# An antibody Fv against a Nocardiaceae PASTA domain-containing protein

Target, a PASTA domain-containing protein from Nocardiaceae: MPNVVCMNLQAAQNKIQEAGVWYSRSTDATGKGRRQVLDANWIVVAQTPNPGVLIGEGDAVLSVVKNGEPNSCR

Starting Fv, numbered sequentially along each chain: VH: QVQLVQSGAEVKKPGSSVKVSCKASGYTFTDYYMHWVRQAPGQGLEWIGWIDPYDGDTEYNEKFKGKATITADESTNTAYMELSSLRSEDTAVYYCAREGPDGGIDYWGQGTLVTVSS VL: DIQMTQSPSTLSASVGDRVTITCRSSQSILQSNGQYYLEWYQQKPGKAPKLLIYKVSNLGSGVPARFSGSGSGTEFTLTISSLQPDDFATYYCFQLGSYSSTFGQGTKVEVK

Predicted structure:
């Protein structure tokens, strides 16, 4: 599992694909249930599993907020 | 209680434009995507596009790029759709509709009939 | 763009019948989060559409349990286990997409 926290969602997904995993999952960290439609407009604020853990298809889960929403990546 | 109230019916001439409004109430306007959908008389549903009122992000059905412009005014909780260069085939009922949590378009406006007569 | 094709276009049925409507997509509609945003809507003449099913199989608010959805990949179904008089309507599948969203052409369920 690569380290993708504080990347935009599109870049994070690309990095996971470079590590050999095609499918990853994303979720709205605010609990509002919004779909991530334009992935570049979302920022990863948490990931599971931690960096360095071996993952298969669908194991990576990226918790995201919209650009400009409160987060610790500043 | 969630409500979407659209502007009234319009009768337009070919070549003109129309701007349909959709006023939202009963929820936080910027937390949910707003869709626009049309239905010509006797025809099926046709997706036009959506807007995220939080930041103005939009996507359009390719058929409506350059034809429809979707905007939102968060100070008035109102979404808008403007159609340009109207033709008779643009005669339809136009709906605004809210995308709920985890998808699903759960609340719909009452519809606005736009009639384009030559 | 992804095309959604429903079958049948028109279905004649009686109260109590089991009704199945199929929706096929021109390509997989699996999104990057591992979810299918495949939805079903009911519409009666002169009314706005009503959400029945979202994310393939989840019932919308207030939707009777006789409605169910299933499918994956490119093929999805709406089932009405025992048709009621209130269920005579037009049904649309809808893919809520990553770039563009698409309705199927609709299926009219009418009294036999």
């Amino acid at each position: 599992m690569p380290n993708v926290v504080c990347m935009n969602l599109q870049a994070a997904q690309n990095k996971i694909q470079e590590a050999g995993v095609w499918y990853s999952r994303s979720t709205d960290a605010t609990g509002k249930g919004r779909r991530q439609v334009l992935d570049a407009n979302w920022i990863v604020v948490a990931q599971t599993p931690n960096p360095g853990v071996l993952i298969g298809e669908g194991d990576a889960v990226l918790s995201v907020v919209k650009n400009g929403e409160p987060n610790s990546c500043r | 209680q969630v409500q979407l109230v659209q502007s009234g019916a319009e009768v337009k001439k070919p070549g003109s434009s129309v701007k349909v409004s959709c006023k939202a109430s009963g929820y936080t306007f910027t937390d949910y995507y707003m869709h626009w959908v049309r239905q010509a008389p006797g025809q099926g549903l046709e997706w036009i596009g959506w807007i995220d009122p939080y930041d103005g992000d939009t996507e359009y059905n390719e058929k409506f790029k350059g034809k429809a412009t979707i905007t939102a005014d968060e100070s008035t909780n109102t979404a808008y759709m403007e159609l340009s260069s109207l033709r008779s085939e643009d005669t339809a009922v136009y709906y605004c509709a809210r995308e709920g949590p985890d998808g699903g378009i759960d609340y719909w406006g009452q519809g606005t009939l736009v009639t384009v007569s030559s | 763009d992804i095309q959604m094709t429903q079958s049948p276009s028109t279905l004649s049925a009686s109260v109590g019948d089991r009704v199945t409507i199929t929706c096929r997509s021109s390509q997989s509609i699996l999104q990057s989060n591992g979810q299918y945003y495949l939805e079903w809507y009911q519409q009666k003449p002169g009314k706005a559409p009503k959400l029945l099913i979202y994310k393939v199989s989840n019932l919308g608010s207030g939707v009777p349990a006789r409605f169910s959805g299933s499918g994956s990949g490119t093929e999805f179904t709406l089932t009405i286990s025992s048709l009621q008089p209130d269920d005579f309507a037009t049904y649309y599948c809808f893919q809520l997409g990553s770039y563009s969203s698409t309705f199927g052409q609709g299926t009219k369920v009418e009294v036999k």

All structures and outcomes here are computed predictions, unverified by experiment.

## The heavy-chain loops and the rim of CDR-L3

The first variant, combining heavy-chain Y54F and E99K with light-chain L96R, is a poorer predicted binder than the starting design. In that design, heavy-chain Tyr54 rests against target Lys66 and Glu69, while heavy-chain Glu99 forms a salt bridge with target Arg35 and light-chain Leu96 leans on it. The variant has no reliable pose, plausibly because it crowds that arginine with positive charge.

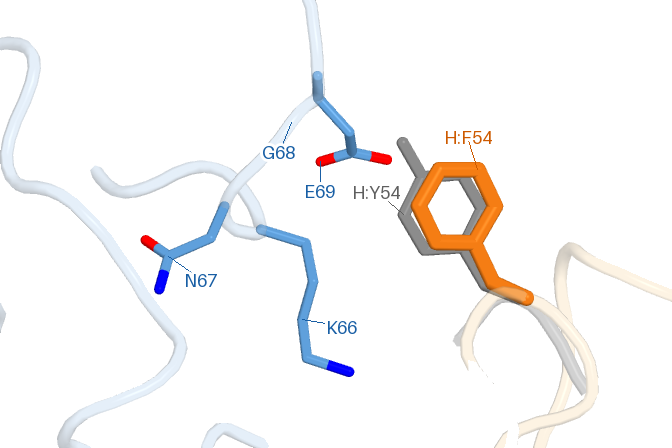
Heavy-chain Y54F laid onto the earlier pose near target Lys66 and Glu69, with the old side chain gray, the new one orange and target residues blue. The close-ups each come from a single predicted structure, whose polar contacts are dashed; a bond that most other predictions lack is treated as absent in the text.

Heavy-chain Y54E alone is disfavored by the calculation, and the model cannot place it with confidence. Glutamate might seem a natural partner for target Lys66, but heavy-chain Asp52, Asp55 and Asp57 already pair with that lysine. Another acid probably sacrifices packing while repelling them and target Glu69.

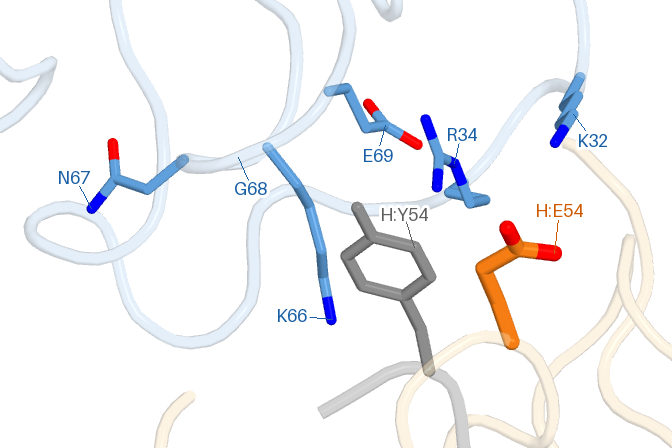
Heavy-chain Y54E with target Lys66 and Glu69.

Heavy-chain D31P, Y33E and Y54R, together with light-chain S98D, are predicted to diminish binding. No dependable pose emerges. The substitutions remove heavy-chain Asp31's salt bridge to target Lys32, and also the heavy-chain Tyr33 ring, which lies against target Arg35 and Val37. Either loss could matter.

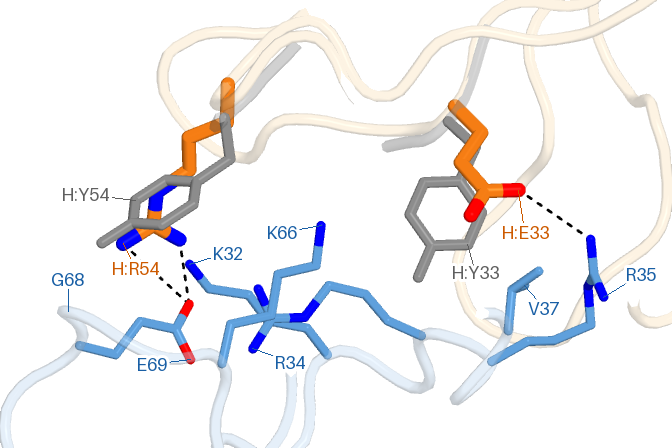
Heavy-chain Y54R and Y33E with target Arg35, Val37, Lys66 and Glu69.

Light-chain Y99K leaves predicted binding essentially unchanged. Neither side chain makes lasting contact with the target, and the starting design remains the current lead.

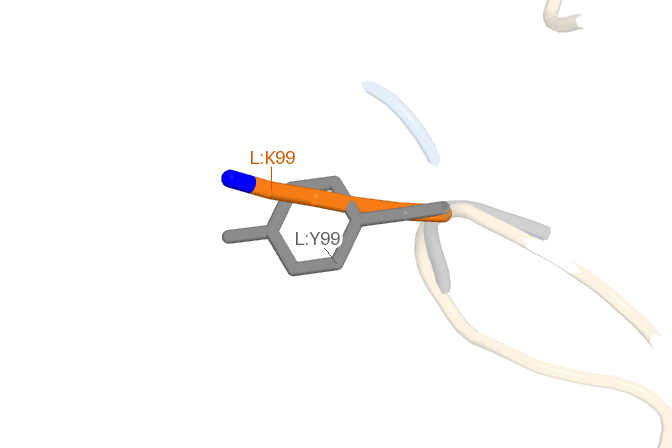
Light-chain Y99K, with no target residue near enough to draw.

Pairing heavy-chain Y33D with G103N gives a poorer predicted binder, with no trustworthy pose. Heavy-chain Gly103 has no stable target contact, whereas Tyr33 in that chain both packs and hydrogen-bonds to the backbone of target Arg35. A short aspartate is unlikely to do both jobs, though its effect is not isolated.

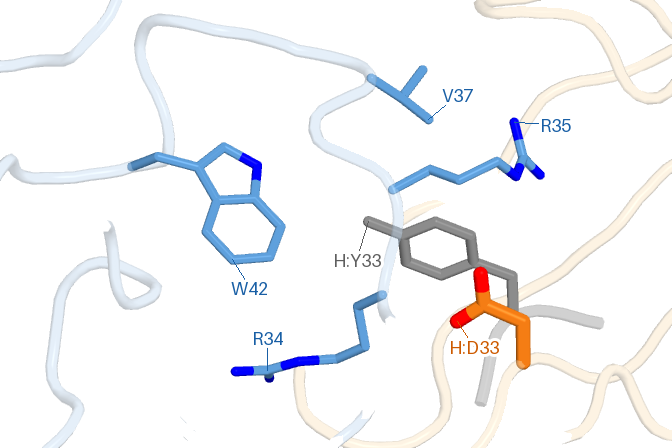
Heavy-chain Y33D with target Arg35 and Val37.

## CDR-H1, CDR-L1 and the surroundings of target Arg35

The calculation favors heavy-chain Y32R and Y54L combined with light-chain S32L and G34S, and this variant becomes the current lead. Heavy-chain Arg32 hydrogen-bonds to the backbone of target Lys32, where tyrosine made no persistent contact, and heavy-chain Leu54 keeps the packing against target Lys66. Light-chain Leu32 trades serine's hydrogen bond to target Gln13 for packing against target Tyr23 and a main-chain hydrogen bond with target Ser24. Light-chain Ser34 only grazes that loop. The new backbone bonds may help anchor the Fv, but the credit belongs to the set.

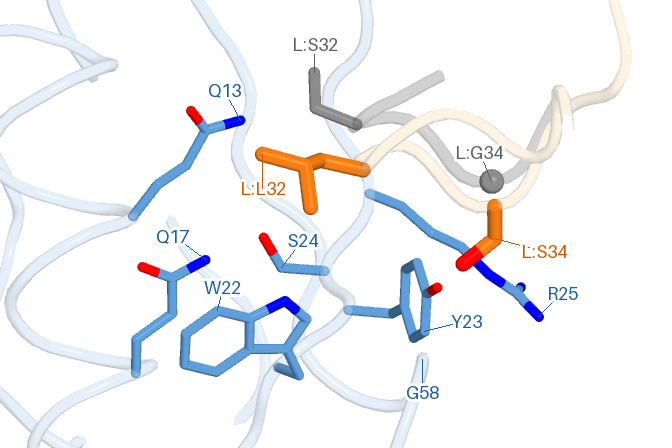
Light-chain S32L and G34S with target Gln13, Trp22, Tyr23 and Ser24.

Heavy-chain R32I with light-chain L96Y is predicted to diminish binding sharply. The pose becomes uncertain, so the reasons are inferred: isoleucine cannot supply arginine's side-chain hydrogen bond, and tyrosine may be too bulky beside target Arg35.

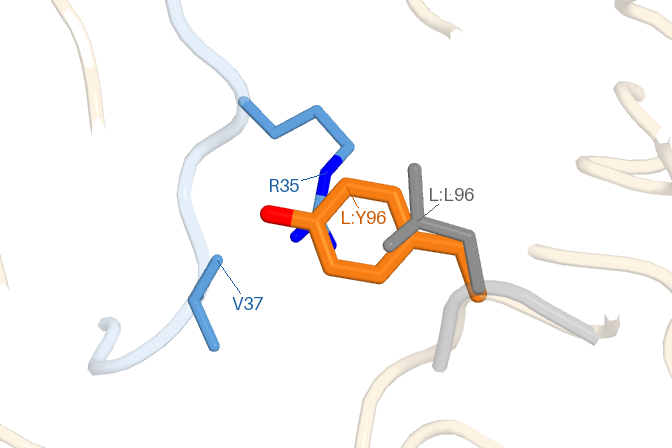
Light-chain L96Y laid onto the earlier pose near target Arg35 and Val37.

Light-chain S98H makes no appreciable difference to predicted binding and is not kept. Serine only brushes target Val37, while histidine hydrogen-bonds to its backbone and to target Asp39. The contacts do not explain why this brings no gain.

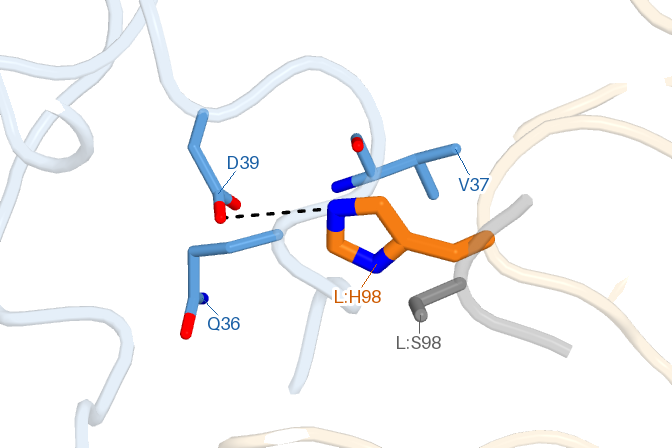
Light-chain S98H with target Gln36, Val37 and Asp39.

A variant with heavy-chain D31K and R32Y and light-chain Q31Y is strongly disfavored by the calculation. It has no reliable pose. Light-chain Gln31 hardly reaches target Tyr23, so suspicion falls on the heavy-chain pair: one turns the salt bridge with target Lys32 into a likely repulsion, and the other removes the arginine bonded to its backbone.

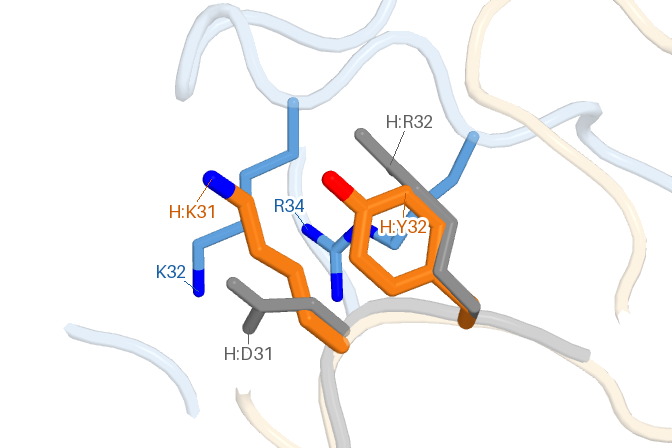
Heavy-chain D31K and R32Y laid onto the earlier pose near target Lys32 and Arg34.

Light-chain L96G, on its own, yields a better predicted binder and becomes the current lead. Leucine's packing against target Arg35 gives way to a hydrogen bond from the glycine backbone, replacing the one from light-chain Gly97. Light-chain Asn33 gains packing with target Arg25 and a hydrogen bond to target Ser26, and light-chain Ser34 gains a main-chain bond with target Ser24. Heavy-chain Tyr33 and Glu59 lose touch with target Val37 and Leu38, respectively. Removing bulk seems to let the light chain settle more closely.

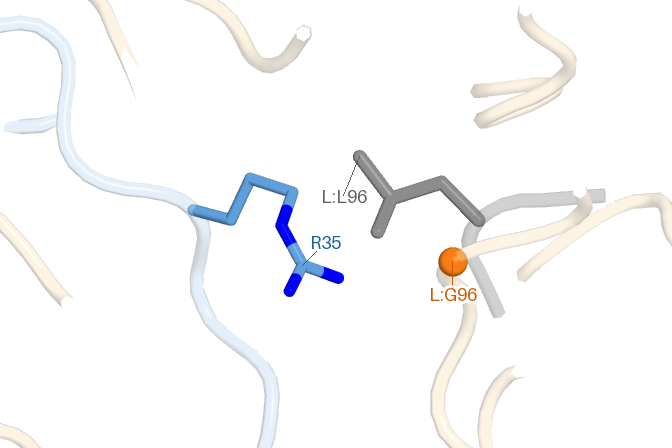
Light-chain L96G with target Arg35.

Heavy-chain L54M and G100T with light-chain L32F and Y37F make a much poorer predicted binder, which the model cannot confidently dock. In the current lead, light-chain Leu32 sits against target Trp22, light-chain Tyr37 flanks target Arg35, and heavy-chain Gly100 skims target Gly33. Added bulk at light-chain 32 or heavy-chain 100 may not fit, but no single cause can be assigned.

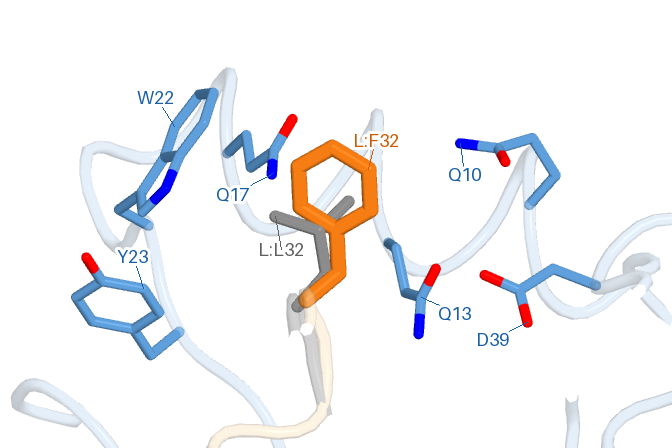
Light-chain L32F with target Gln13, Gln17, Trp22 and Tyr23.

The calculation also strongly disfavors heavy-chain Y33W and D57T with light-chain N33E. There is no credible pose to inspect, but each substitution disturbs a polar contact. Tryptophan lacks the tyrosine hydroxyl near target Arg35, threonine cannot form a salt bridge with target Lys66, and glutamate alters the length and charge of the partner for target Ser26.

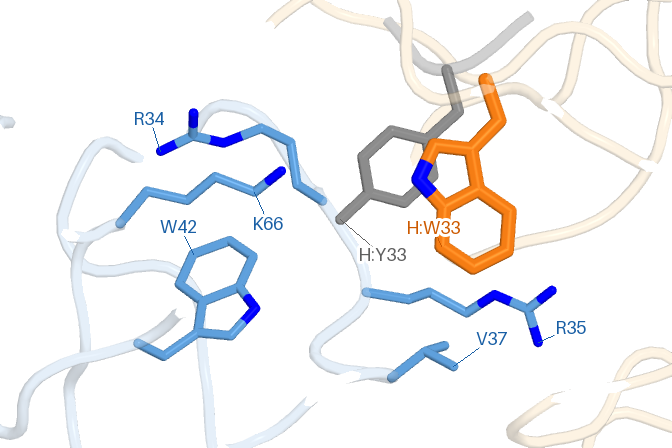
Heavy-chain Y33W with target Arg35, Val37 and Trp42.

## CDR-H3 and the flanking loops

Heavy-chain D102G with light-chain L30K and G96A is predicted to boost binding, and all three pass into the current lead. Heavy-chain Gly102 keeps the main-chain hydrogen bond with target Gly33, which needs no side chain. Light-chain Lys30 lies against target Tyr23 as leucine did, while light-chain Ala96 drops glycine's hydrogen bond and only grazes target Arg35. Heavy-chain Tyr33 and Glu59 recover their packing on target Val37 and Leu38, and heavy-chain Glu99 loses packing against target Arg35 but keeps the salt bridge. This looks like a small reseating whose cause is not isolated.

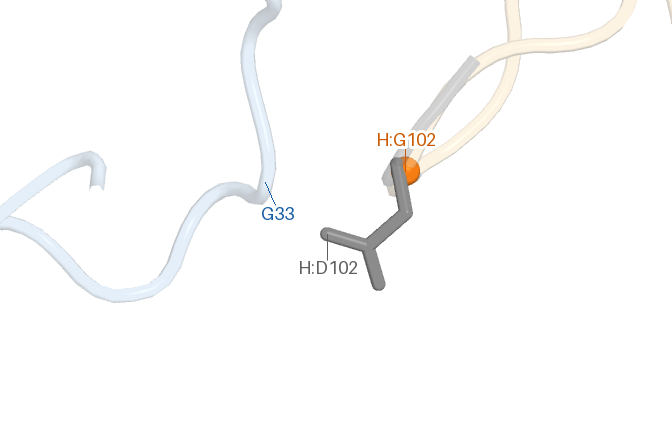
Heavy-chain D102G with target Gly33.

With heavy-chain D57E, predicted binding stays about level, so aspartate is retained. Glutamate reproduces the packing against target Leu38, the hydrogen bond to target Asn41 and the salt bridge to target Lys66. The site apparently accommodates either length of acid.

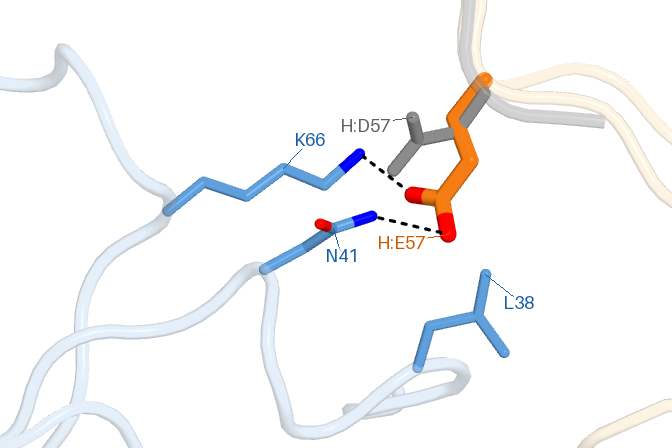
Heavy-chain D57E with target Leu38, Asn41 and Lys66.

Light-chain Y36E and S98H together are favored by the calculation and join the current lead. Light-chain position 36 has no lasting target contact before or after, and histidine preserves a hydrogen bond to the target Val37 backbone that serine now also makes. Light-chain Leu32 gains contact with target Gln17. S98H was neutral in an earlier background, and these contacts do not clearly account for the gain.

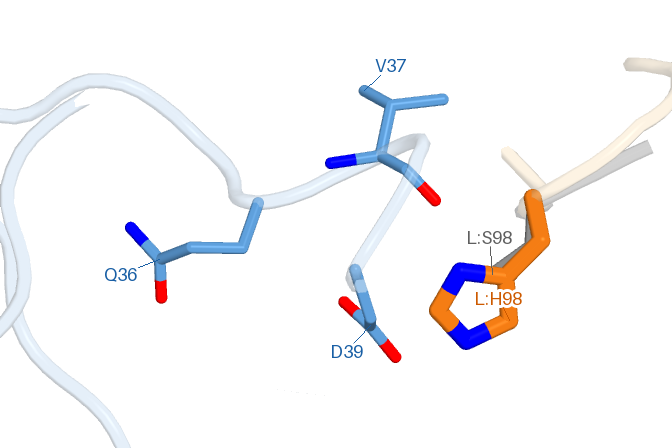
Light-chain S98H with target Gln36, Val37 and Asp39.

## The contacts at target Lys32, Tyr23 and Lys66

Combining heavy-chain D31S with light-chain L32H produces a far poorer predicted binder. Serine gives up the salt bridge and packing with target Lys32. Histidine keeps the main-chain bond with target Ser24 but loses leucine's packing against target Gln13, Gln17 and Trp22, and light-chain Asn33 no longer bonds to target Ser26. Both loops appear to loosen.

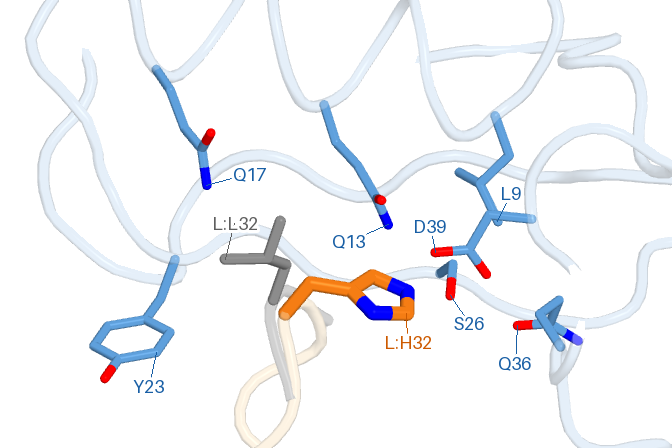
Light-chain L32H with target Gln13, Gln17 and Tyr23.

Heavy-chain R32L and L54Y with light-chain K30F are predicted to diminish binding greatly. Heavy-chain Tyr54 adds hydrogen bonds to the backbone of target Gly68 and Glu69, and light-chain Phe30 still meets target Tyr23. However, heavy-chain Leu32 cannot hydrogen-bond to target Lys32 as arginine did, light-chain Leu32 slips off target Gln13 and Gln17, and the bond to target Ser26 disappears. Those losses presumably outweigh the gains.

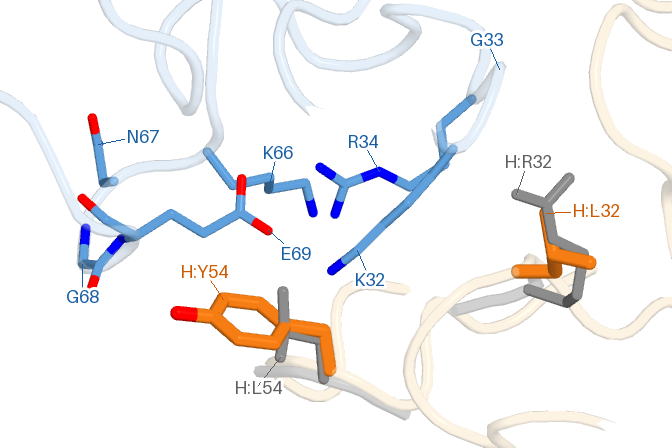
Heavy-chain L54Y and R32L with target Lys32, Lys66, Gly68 and Glu69.

Heavy-chain D55R with light-chain K30T and N33S is heavily disfavored by the calculation. Arginine replaces a salt bridge to target Lys66 with a like charge that scarcely makes contact, and heavy-chain Leu54 leaves that lysine too. The shorter light-chain residues largely let go of target Tyr23, Arg25 and Ser26, while light-chain Ser34 loses its bonds to target Ser24. New contacts at target Leu38 and Asp39 evidently do not compensate.

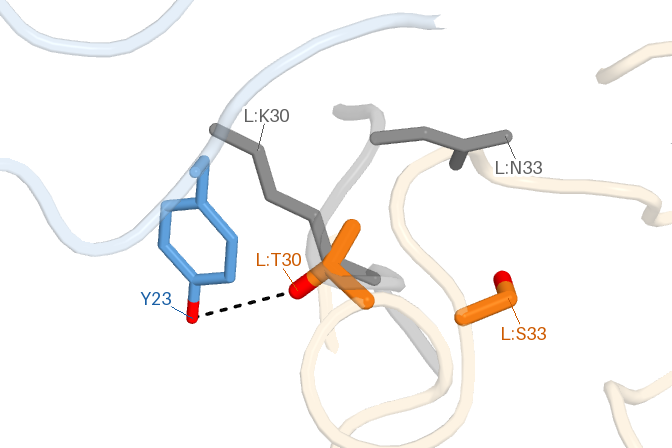
Light-chain N33S and K30T near target Tyr23, with the old binder laid onto the new pose.

## What the target wants

The best design carries heavy-chain Y32R, Y54L and D102G and light-chain L30K, S32L, G34S, Y36E, L96A and S98H. It is a far better predicted binder than the start, with a moderately confident modelled interface.

Final sequence: VH: QVQLVQSGAEVKKPGSSVKVSCKASGYTFTDRYMHWVRQAPGQGLEWIGWIDPLDGDTEYNEKFKGKATITADESTNTAYMELSSLRSEDTAVYYCAREGPGGGIDYWGQGTLVTVSS VL: DIQMTQSPSTLSASVGDRVTITCRSSQSIKQLNSQEYLEWYQQKPGKAPKLLIYKVSNLGSGVPARFSGSGSGTEFTLTISSLQPDDFATYYCFQAGHYSSTFGQGTKVEVK

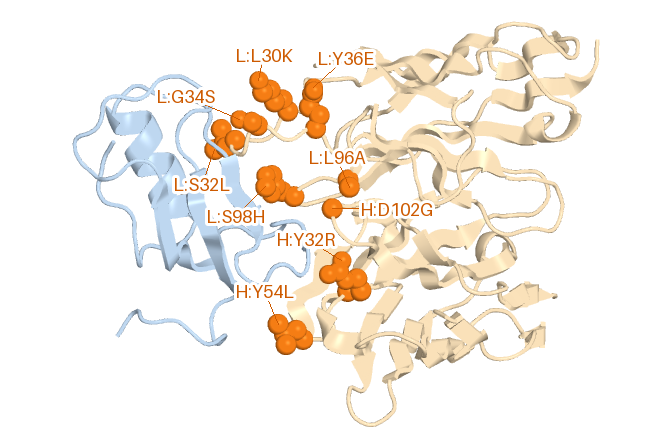
The final complex, with the target pale blue, the binder pale orange and side chains that differ from the start as orange spheres.

The predictions favor acids facing the target's basic residues: heavy-chain Asp31 for target Lys32, heavy-chain Glu99 for target Arg35, and heavy-chain Asp52, Asp55 and either acid at 57 for target Lys66. They favor heavy-chain Tyr33 and light-chain Tyr37 around target Arg35, with the small glycine or alanine at light-chain 96. Heavy-chain Trp50 and Glu59 cover target Val37 and Leu38.

Exposed target backbone is met by heavy-chain Arg32 and Gly102 and by light-chain Ser34, Gly97 and His98. The favored designs also keep leucine at heavy-chain 54 and light-chain 32 for packing, a long side chain at light-chain 30 against target Tyr23, and light-chain Asn33 beside target Arg25 and Ser26.

The calculations argue against glutamate at heavy-chain 54. More tentatively, since these substitutions came in groups, they discourage reversing the acidic contacts, replacing heavy-chain Arg32 or Tyr33, putting rings at light-chain 32, and adding bulk at light-chain 96.